The target is the DUF6457 domain-containing protein from Corynebacterium.

Target sequence: MNEKKNDPDLESAHVWLESVSTELGQDPAVIRALVEDLLDLTRDVAHGPSRPAAPLTAFLVGLASGRALEAGAGPEATVDETRETIERVLALLRKA

Starting binder: MSLEKALENYLKAADKDDPKAILKAARDAANFAADLRRQGPSILSPDLKKYSTQAILQYVLFFVLAAIAYVYELENPDDETWDKLKKFFKKL

Modelled complex:
């Protein structure tokens, strides 16, 4: 009977993230598609070169890939470009 | 508060491993992004005006997610923590 494991802090954070996503007018499908990639990036940066840099690296990946998004890219293209940028950052971490 | 100041506050909070201050910095960044959406790029510093507004909004959201995960691992340091985070947030 352990089909659901609630963590009140994670439930609260989930509600907050949805609220922020809505307030910023972002398509929740984009973050849902990228959540594992973003968490993998955050983990690998935090366990590798600099723990405090991990969330900032997620932000910077977004900024580096985001110039193309202003041209009206849809959610699938946004996910694809962001994932490619994440993979490039992870490849750089493996070379360092 | 500017986006740059929120990120500076994040770095100070992360250096101290202060989970409340980390989440406050993430909240301040999200609030800045909401103001950016309403007011447009005039509120950005010159260095940030070269980025699209949409990109900044989306990637503040990525920062918020990553800051939540960072704090959760800080408070729950075990080898299953990242799998729990993935399963929890993927159900969205």
């Amino acid at each position: 009977m352990n089909e659901k494991k609630n963590d009140p802090d994670l439930e609260s954070a989930h509600v907050w993230l949805e609220s922020v996503s809505t307030e910023l007018g972002q398509d929740p499908a984009v973050i849902r598609a990228l959540v594992e990639d973003l968490l993998d990036l955050t983990r690998d940066v935090a366990h590798g070169p600099s723990r405090p840099a991990a969330p900032l690296t997620a932000f910077l990946v977004g900024l580096a890939s985001g110039r193309a998004l202003e041209a009206g890219a849809g959610p699938e293209a946004t996910v694809d470009e962001t994932r490619e940028t994440i993979e490039r950052v992870l490849a750089l971490l493996r070379k360092a | 508060m500017s986006l740059e100041k929120a990120l500076e506050n994040y770095l100070k909070a992360a250096d101290k491993d202060d989970p409340k201050a980390i989440l406050k910095a993430a909240r301040d960044a999200a609030n800045f992004a909401a103001d950016l959406r309403r007011q447009g790029p005039s509120i950005l510093s010159p260095d940030l005006k070269k980025y699209s507004t949409q990109a900044i909004l989306q990637y503040v959201l990525f920062f918020v997610l990553a800051a939540i995960a960072y704090v959760y691992e800080l408070e729950n340091p075990d080898d299953e923590t990242w799998d729990k985070l993935k399963k929890f947030f993927k159900k969205l």

Every structure and every effect on binding below was computed, not measured in an experiment.

The first design was L57A+L92F. Binder L57, in helix 3, lay against target L24, while the C-terminal L92 touched target H14 and E18. Carrying both mutations, the binder was predicted to bind about as well as the start, which stayed the running best. A57 still reached L24, and F92 shifted onto target L17, E18, S21 and I31, keeping its backbone hydrogen bond to R32. Different contacts were not necessarily better ones.

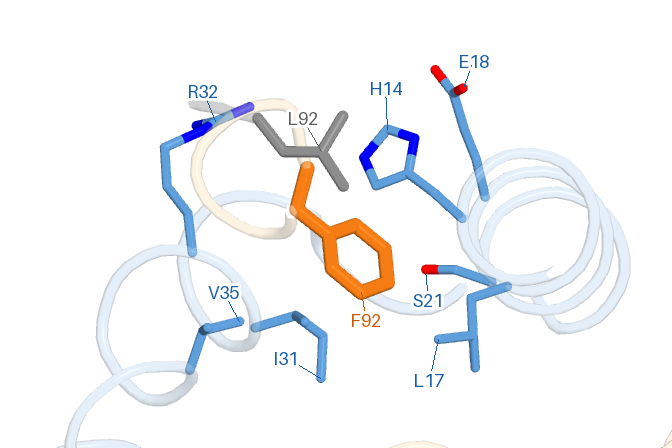
L92F near target H14, L17, E18 and I31, with the old side chain gray, the new one orange and target residues blue. In every panel, a dashed line is a polar contact in that particular model; the text counts only contacts that most of the models share.

Next came R27Q+W82Y. R27, in binder helix 2, rested on target W16, and W82, in helix 4, covered target L39, T42 and R43. Predicted affinity fell sharply, and the pair was dropped. No reliable complex emerged. Both replacements offered less surface for packing, but either could have been responsible.

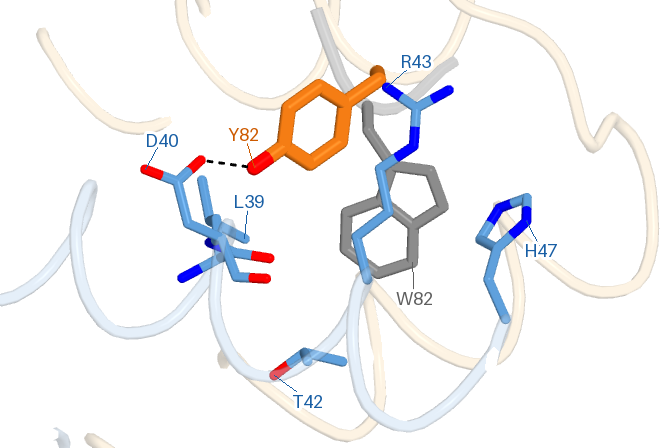
W82Y beside target L39, T42 and R43.

E75Q changed a helix 3 glutamate that sat near the like-charged target D9. With it present, modelled binding appeared unaffected, so the start was retained. Q75 made no stable target contact, suggesting that the repulsion had cost little.

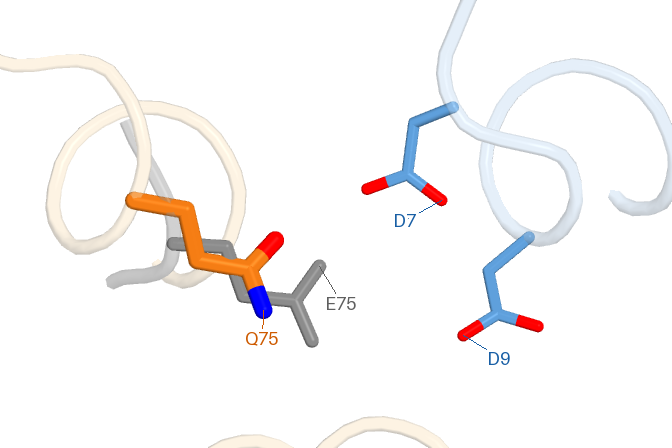
E75Q with target D7 and D9.

In L7I+A67Y, the original L7 of helix 1 touched target L56, and A67 of helix 3 only grazed target P55. The predicted interface was far worse than that of the running best, and neither mutation was kept. The binder could not be placed with confidence. Tyrosine may have been too bulky for an alanine's space, though the isoleucine was not tested separately.

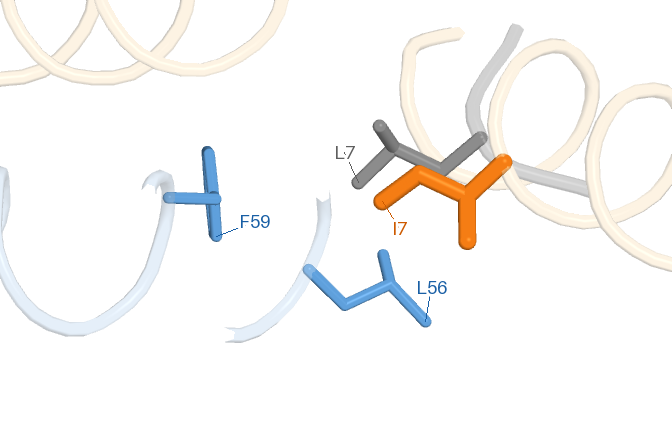
L7I near target L56 and F59.

Y10L+L85I altered helices 1 and 4. Binder Y10 lay on target P52 and P55 and hydrogen-bonded to the P52 backbone, while L85 brushed target L10 and L39. The computed binding outlook was negative, and the pair was discarded. There was no trustworthy pose to inspect. Aromatic rings stack well on proline, so losing Y10 was a plausible but unisolated cause.

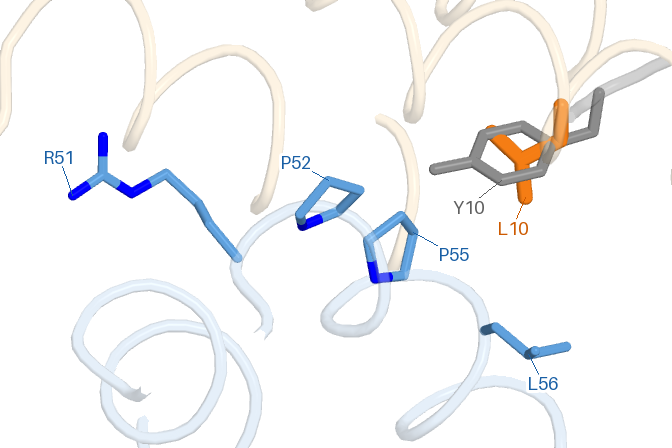
Y10L beside target P52, P55 and L56.

Y72F removed the hydroxyl from a helix 3 tyrosine that hydrogen-bonded to target D7 and touched target L10. The predicted grip loosened, so tyrosine stayed. With the binding pose uncertain, I could only infer that the polar tip had helped in this design.

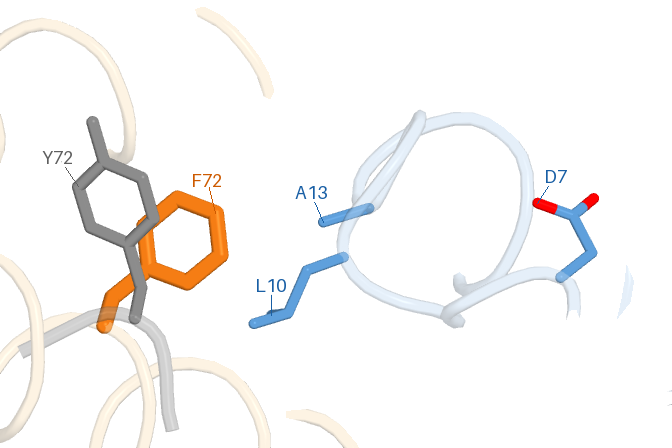
Y72F with target D7, L10 and A13.

F88E replaced a helix 4 ring that leaned on target L10, E11 and H14. Carrying it, the binder was predicted to bind more strongly, and it became the running best. E88 kept contact with L10 and H14 and added a hydrogen bond to H14. Elsewhere, binder R38 formed a salt bridge with target E23, and binder Q58 a hydrogen bond with target Q26. The histidine probably suited a polar partner better than a purely hydrophobic one.

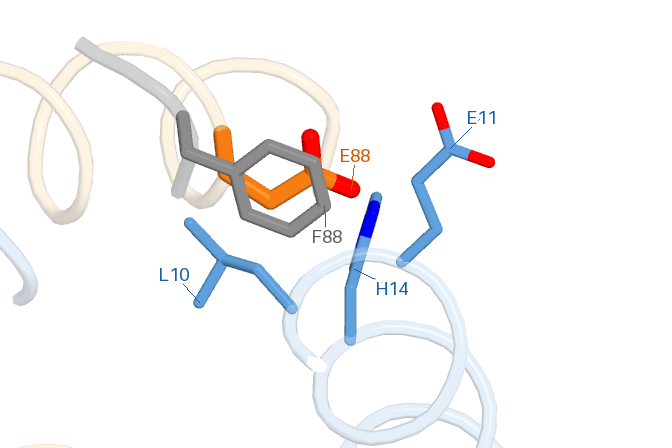
F88E beside target L10, E11 and H14.

E75Q was then tried on the F88E background, where binder E75 still sat near target D9. Predicted affinity stayed flat, and the mutation was not adopted. The glutamine again found no lasting partner on the target.

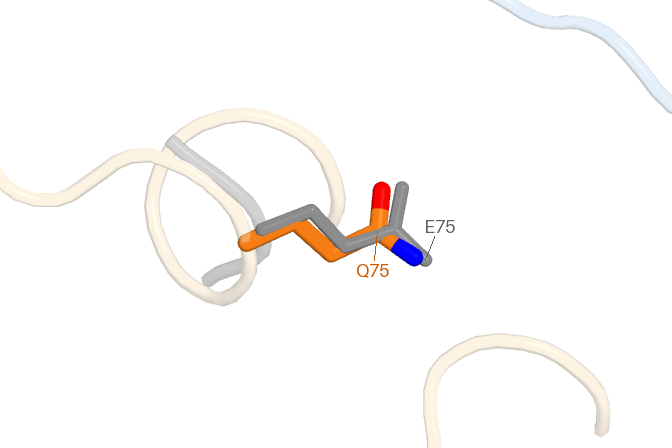
E75Q, with no target residue close enough to be drawn.

E88F+K91G changed two helix 4 residues that both contacted target H14, E88 through its hydrogen bond and K91 by packing. In their presence, modelled binding appeared diminished, and the running best stood. F88 regained its old contacts without the hydrogen bond, and G91 had no steady contact. This fitted the idea that H14 favored glutamate, although the missing lysine could also have contributed.

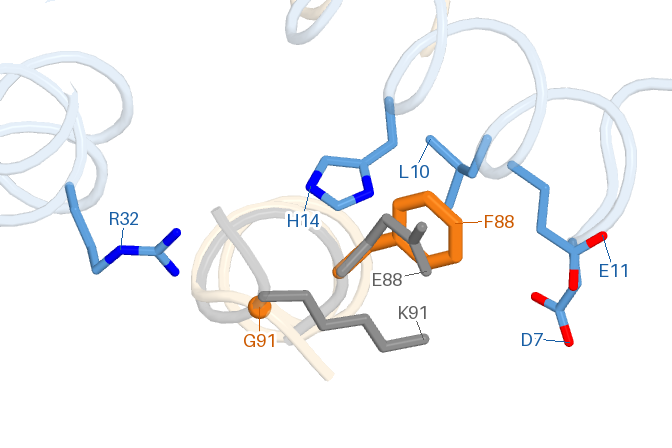
E88F+K91G near target L10, E11 and H14.

L65I changed a helix 3 leucine nestled among target L17, V35, L38 and L39. Its predicted interface was worse than that of the running best, so it was rejected. Of those residues, I65 reached only L17. Isoleucine branches closer to the backbone, which probably left this hydrophobic pocket poorly filled.

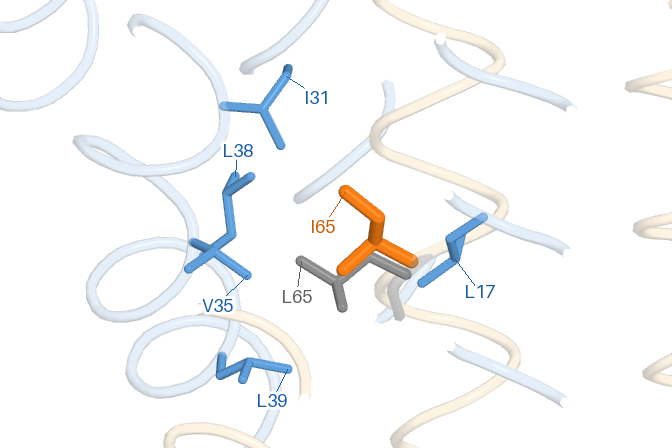
L65I among target L17, V35, L38 and L39.

V64I enlarged the neighboring binder residue, which lay against target W16 and L17. The computed outlook was neutral, and valine was retained. I64 touched the same residues, so the extra carbon apparently added little. The hydrogen bond from binder Y72 to target D7 also disappeared, suggesting that it was not essential.

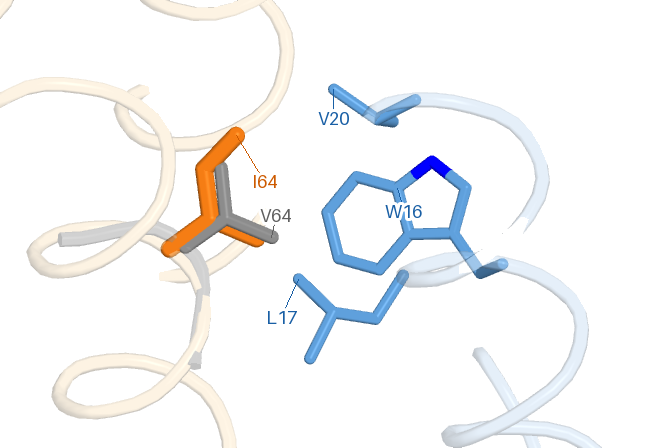
V64I with target W16, L17 and V20.

L65W put a large ring in place of the leucine that met target L17, V35, L38 and L39. The predicted grip loosened greatly, and leucine stayed. No dependable pose was found. Tryptophan probably overfilled the pocket, which together with L65I pointed to a need for both the right size and the right shape.

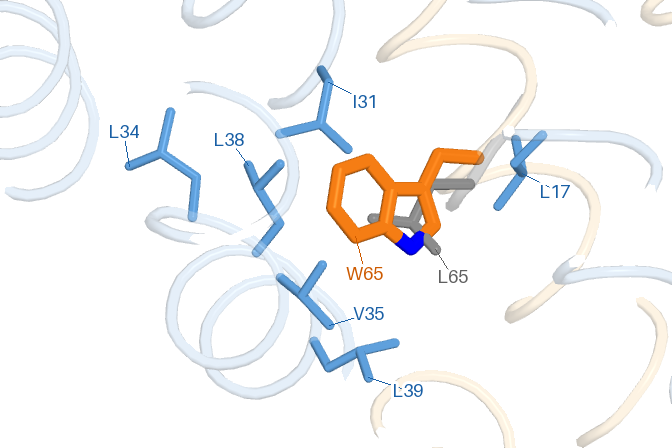
L65W among target L17, I31, V35, L38 and L39.

Y59G+E75Q combined two helix 3 mutations. Binder Y59 was by then resting on target A58 and F59, and E75 remained near target D9. Carrying both, the binder was predicted to bind far more strongly, and it became the running best. G59 only skimmed target F59, G62 and L63, while Q75 had no steady contact. Binder L3 picked up target F59, binder Y10 reached target L56, and Q54 replaced Q58 as the binder's hydrogen-bond partner for target Q26.

Because E75Q alone had been neutral on this background, Y59G probably drove the gain. Glycine usually destabilizes helices, but removing the ring may have let this one seat better against the target helix around G62.

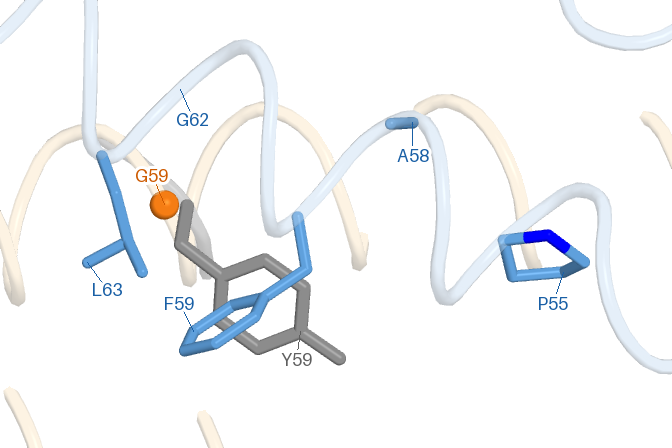
Y59G facing target A58, F59, G62 and L63.

In L11I+Q54M, the original L11 of helix 1 touched target L56. Q54, in helix 3, hydrogen-bonded to target Q26 and lay along G66, L69 and E70. Predicted affinity was about level, so neither mutation was carried forward. Both replacements kept their packing partners, but methionine gave up the hydrogen bond. Either that bond mattered little or small packing gains elsewhere offset it.

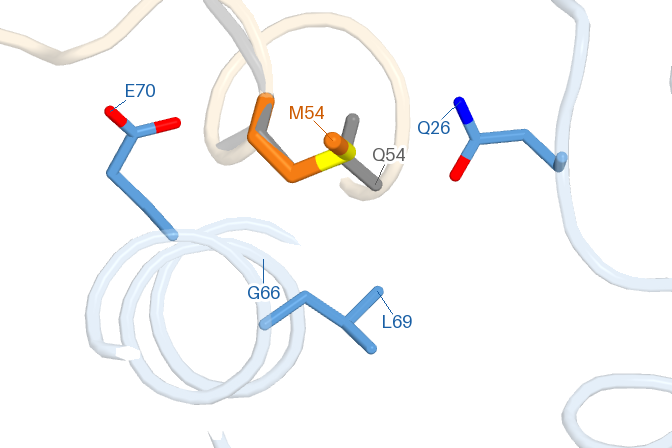
Q54M near target Q26, G66, L69 and E70.

Y70W enlarged a helix 3 ring that lay on target R51 and P55. With it present, modelled binding appeared weaker, and tyrosine was kept. W70 still touched R51 but traded P55 for P52, suggesting that the larger ring sat less well on this proline-rich patch.

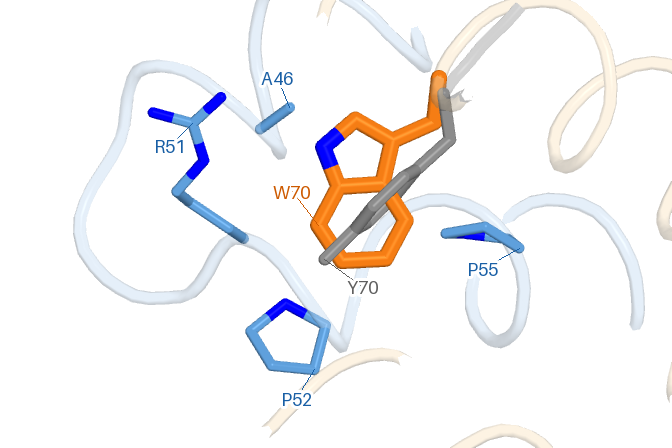
Y70W beside target R51, P52 and P55.

F62I changed a helix 3 phenylalanine that spanned target I31, L34, L38, A58, V61, G62 and S65. The predicted interface was worse than that of the running best, which stayed in place. I62 lost L34, V61 and S65. This broad, mostly nonpolar pocket apparently needed the ring's reach as well as its hydrophobicity.

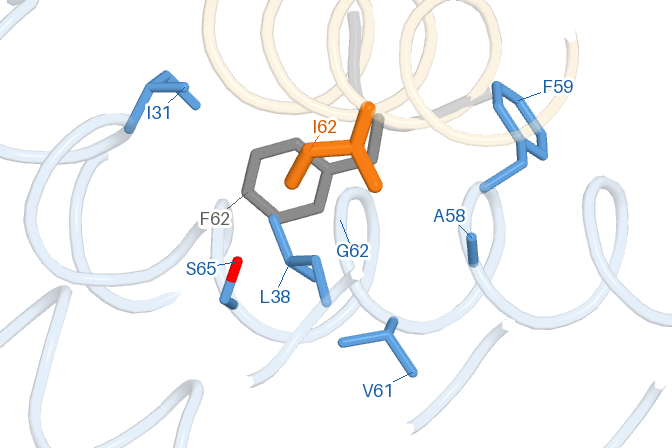
F62I among target I31, L38, A58, V61 and G62.

A67S added a hydroxyl to the helix 3 alanine that grazed target P55. The computed outlook was positive, and this became the running best. S67 still hardly touched P55, while binder L7 gained contact with target F59 and binder K90 lost a salt bridge to target E36. These contacts did not really explain the gain.

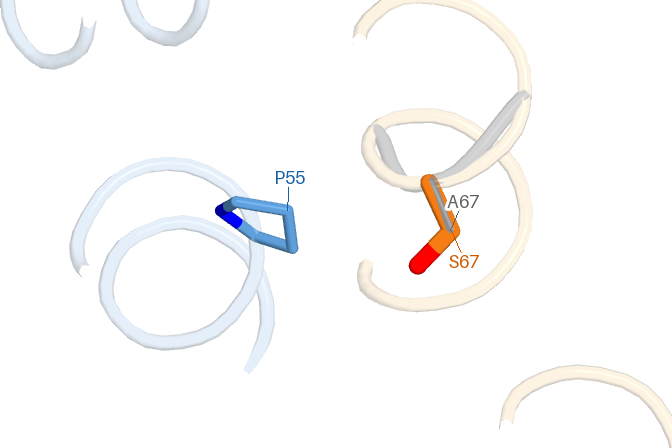
A67S next to target P55.

Y10F+F62A changed helices 1 and 3. Binder Y10 hydrogen-bonded to the target P52 backbone and covered P52, P55 and L56, while F62 filled the pocket around target I31, L38 and V61. The predicted grip loosened, and the pair was dropped. F10 kept its packing without the hydrogen bond, and A62 reached only target A58. Given F62I, the emptied pocket was a likely contributor, though the lost hydroxyl may also have mattered.

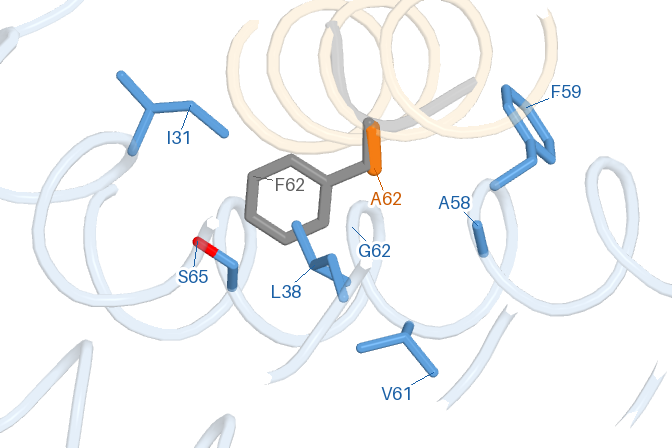
F62A among target I31, L38, A58, V61 and G62.

The overall best design carried Y59G+A67S+E75Q+F88E. It had a confidently modelled interface and was predicted to bind far better than the start.

Final binder: MSLEKALENYLKAADKDDPKAILKAARDAANFAADLRRQGPSILSPDLKKYSTQAILQGVLFFVLASIAYVYELQNPDDETWDKLKKEFKKL

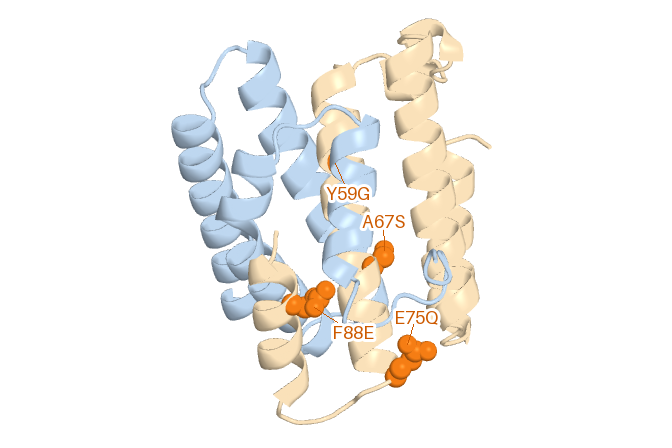
The whole final complex, with the target pale blue, the binder pale orange and side chains differing from the start as orange spheres.

For this target, the predictions favored a well-fitted hydrophobic core on binder helix 3: phenylalanine at 62 for the pocket around target I31, L38 and V61, leucine at 65 against target L17, V35 and L38, and tyrosine at 70 on target R51 and P55. They also favored glycine at binder position 59, serine at 67, tyrosine at 72 and glutamate at 88 facing target H14. Binder Y10 and W82 looked worth keeping, although each was only changed in a pair. Binder positions 64 and 75 tolerated conservative swaps, as did 11, 54, 57 and 92 for the paired changes tried. The predictions argued against shrinking 62, using isoleucine or tryptophan at 65, enlarging 70 and, less certainly, putting bulky rings at 59 or 67.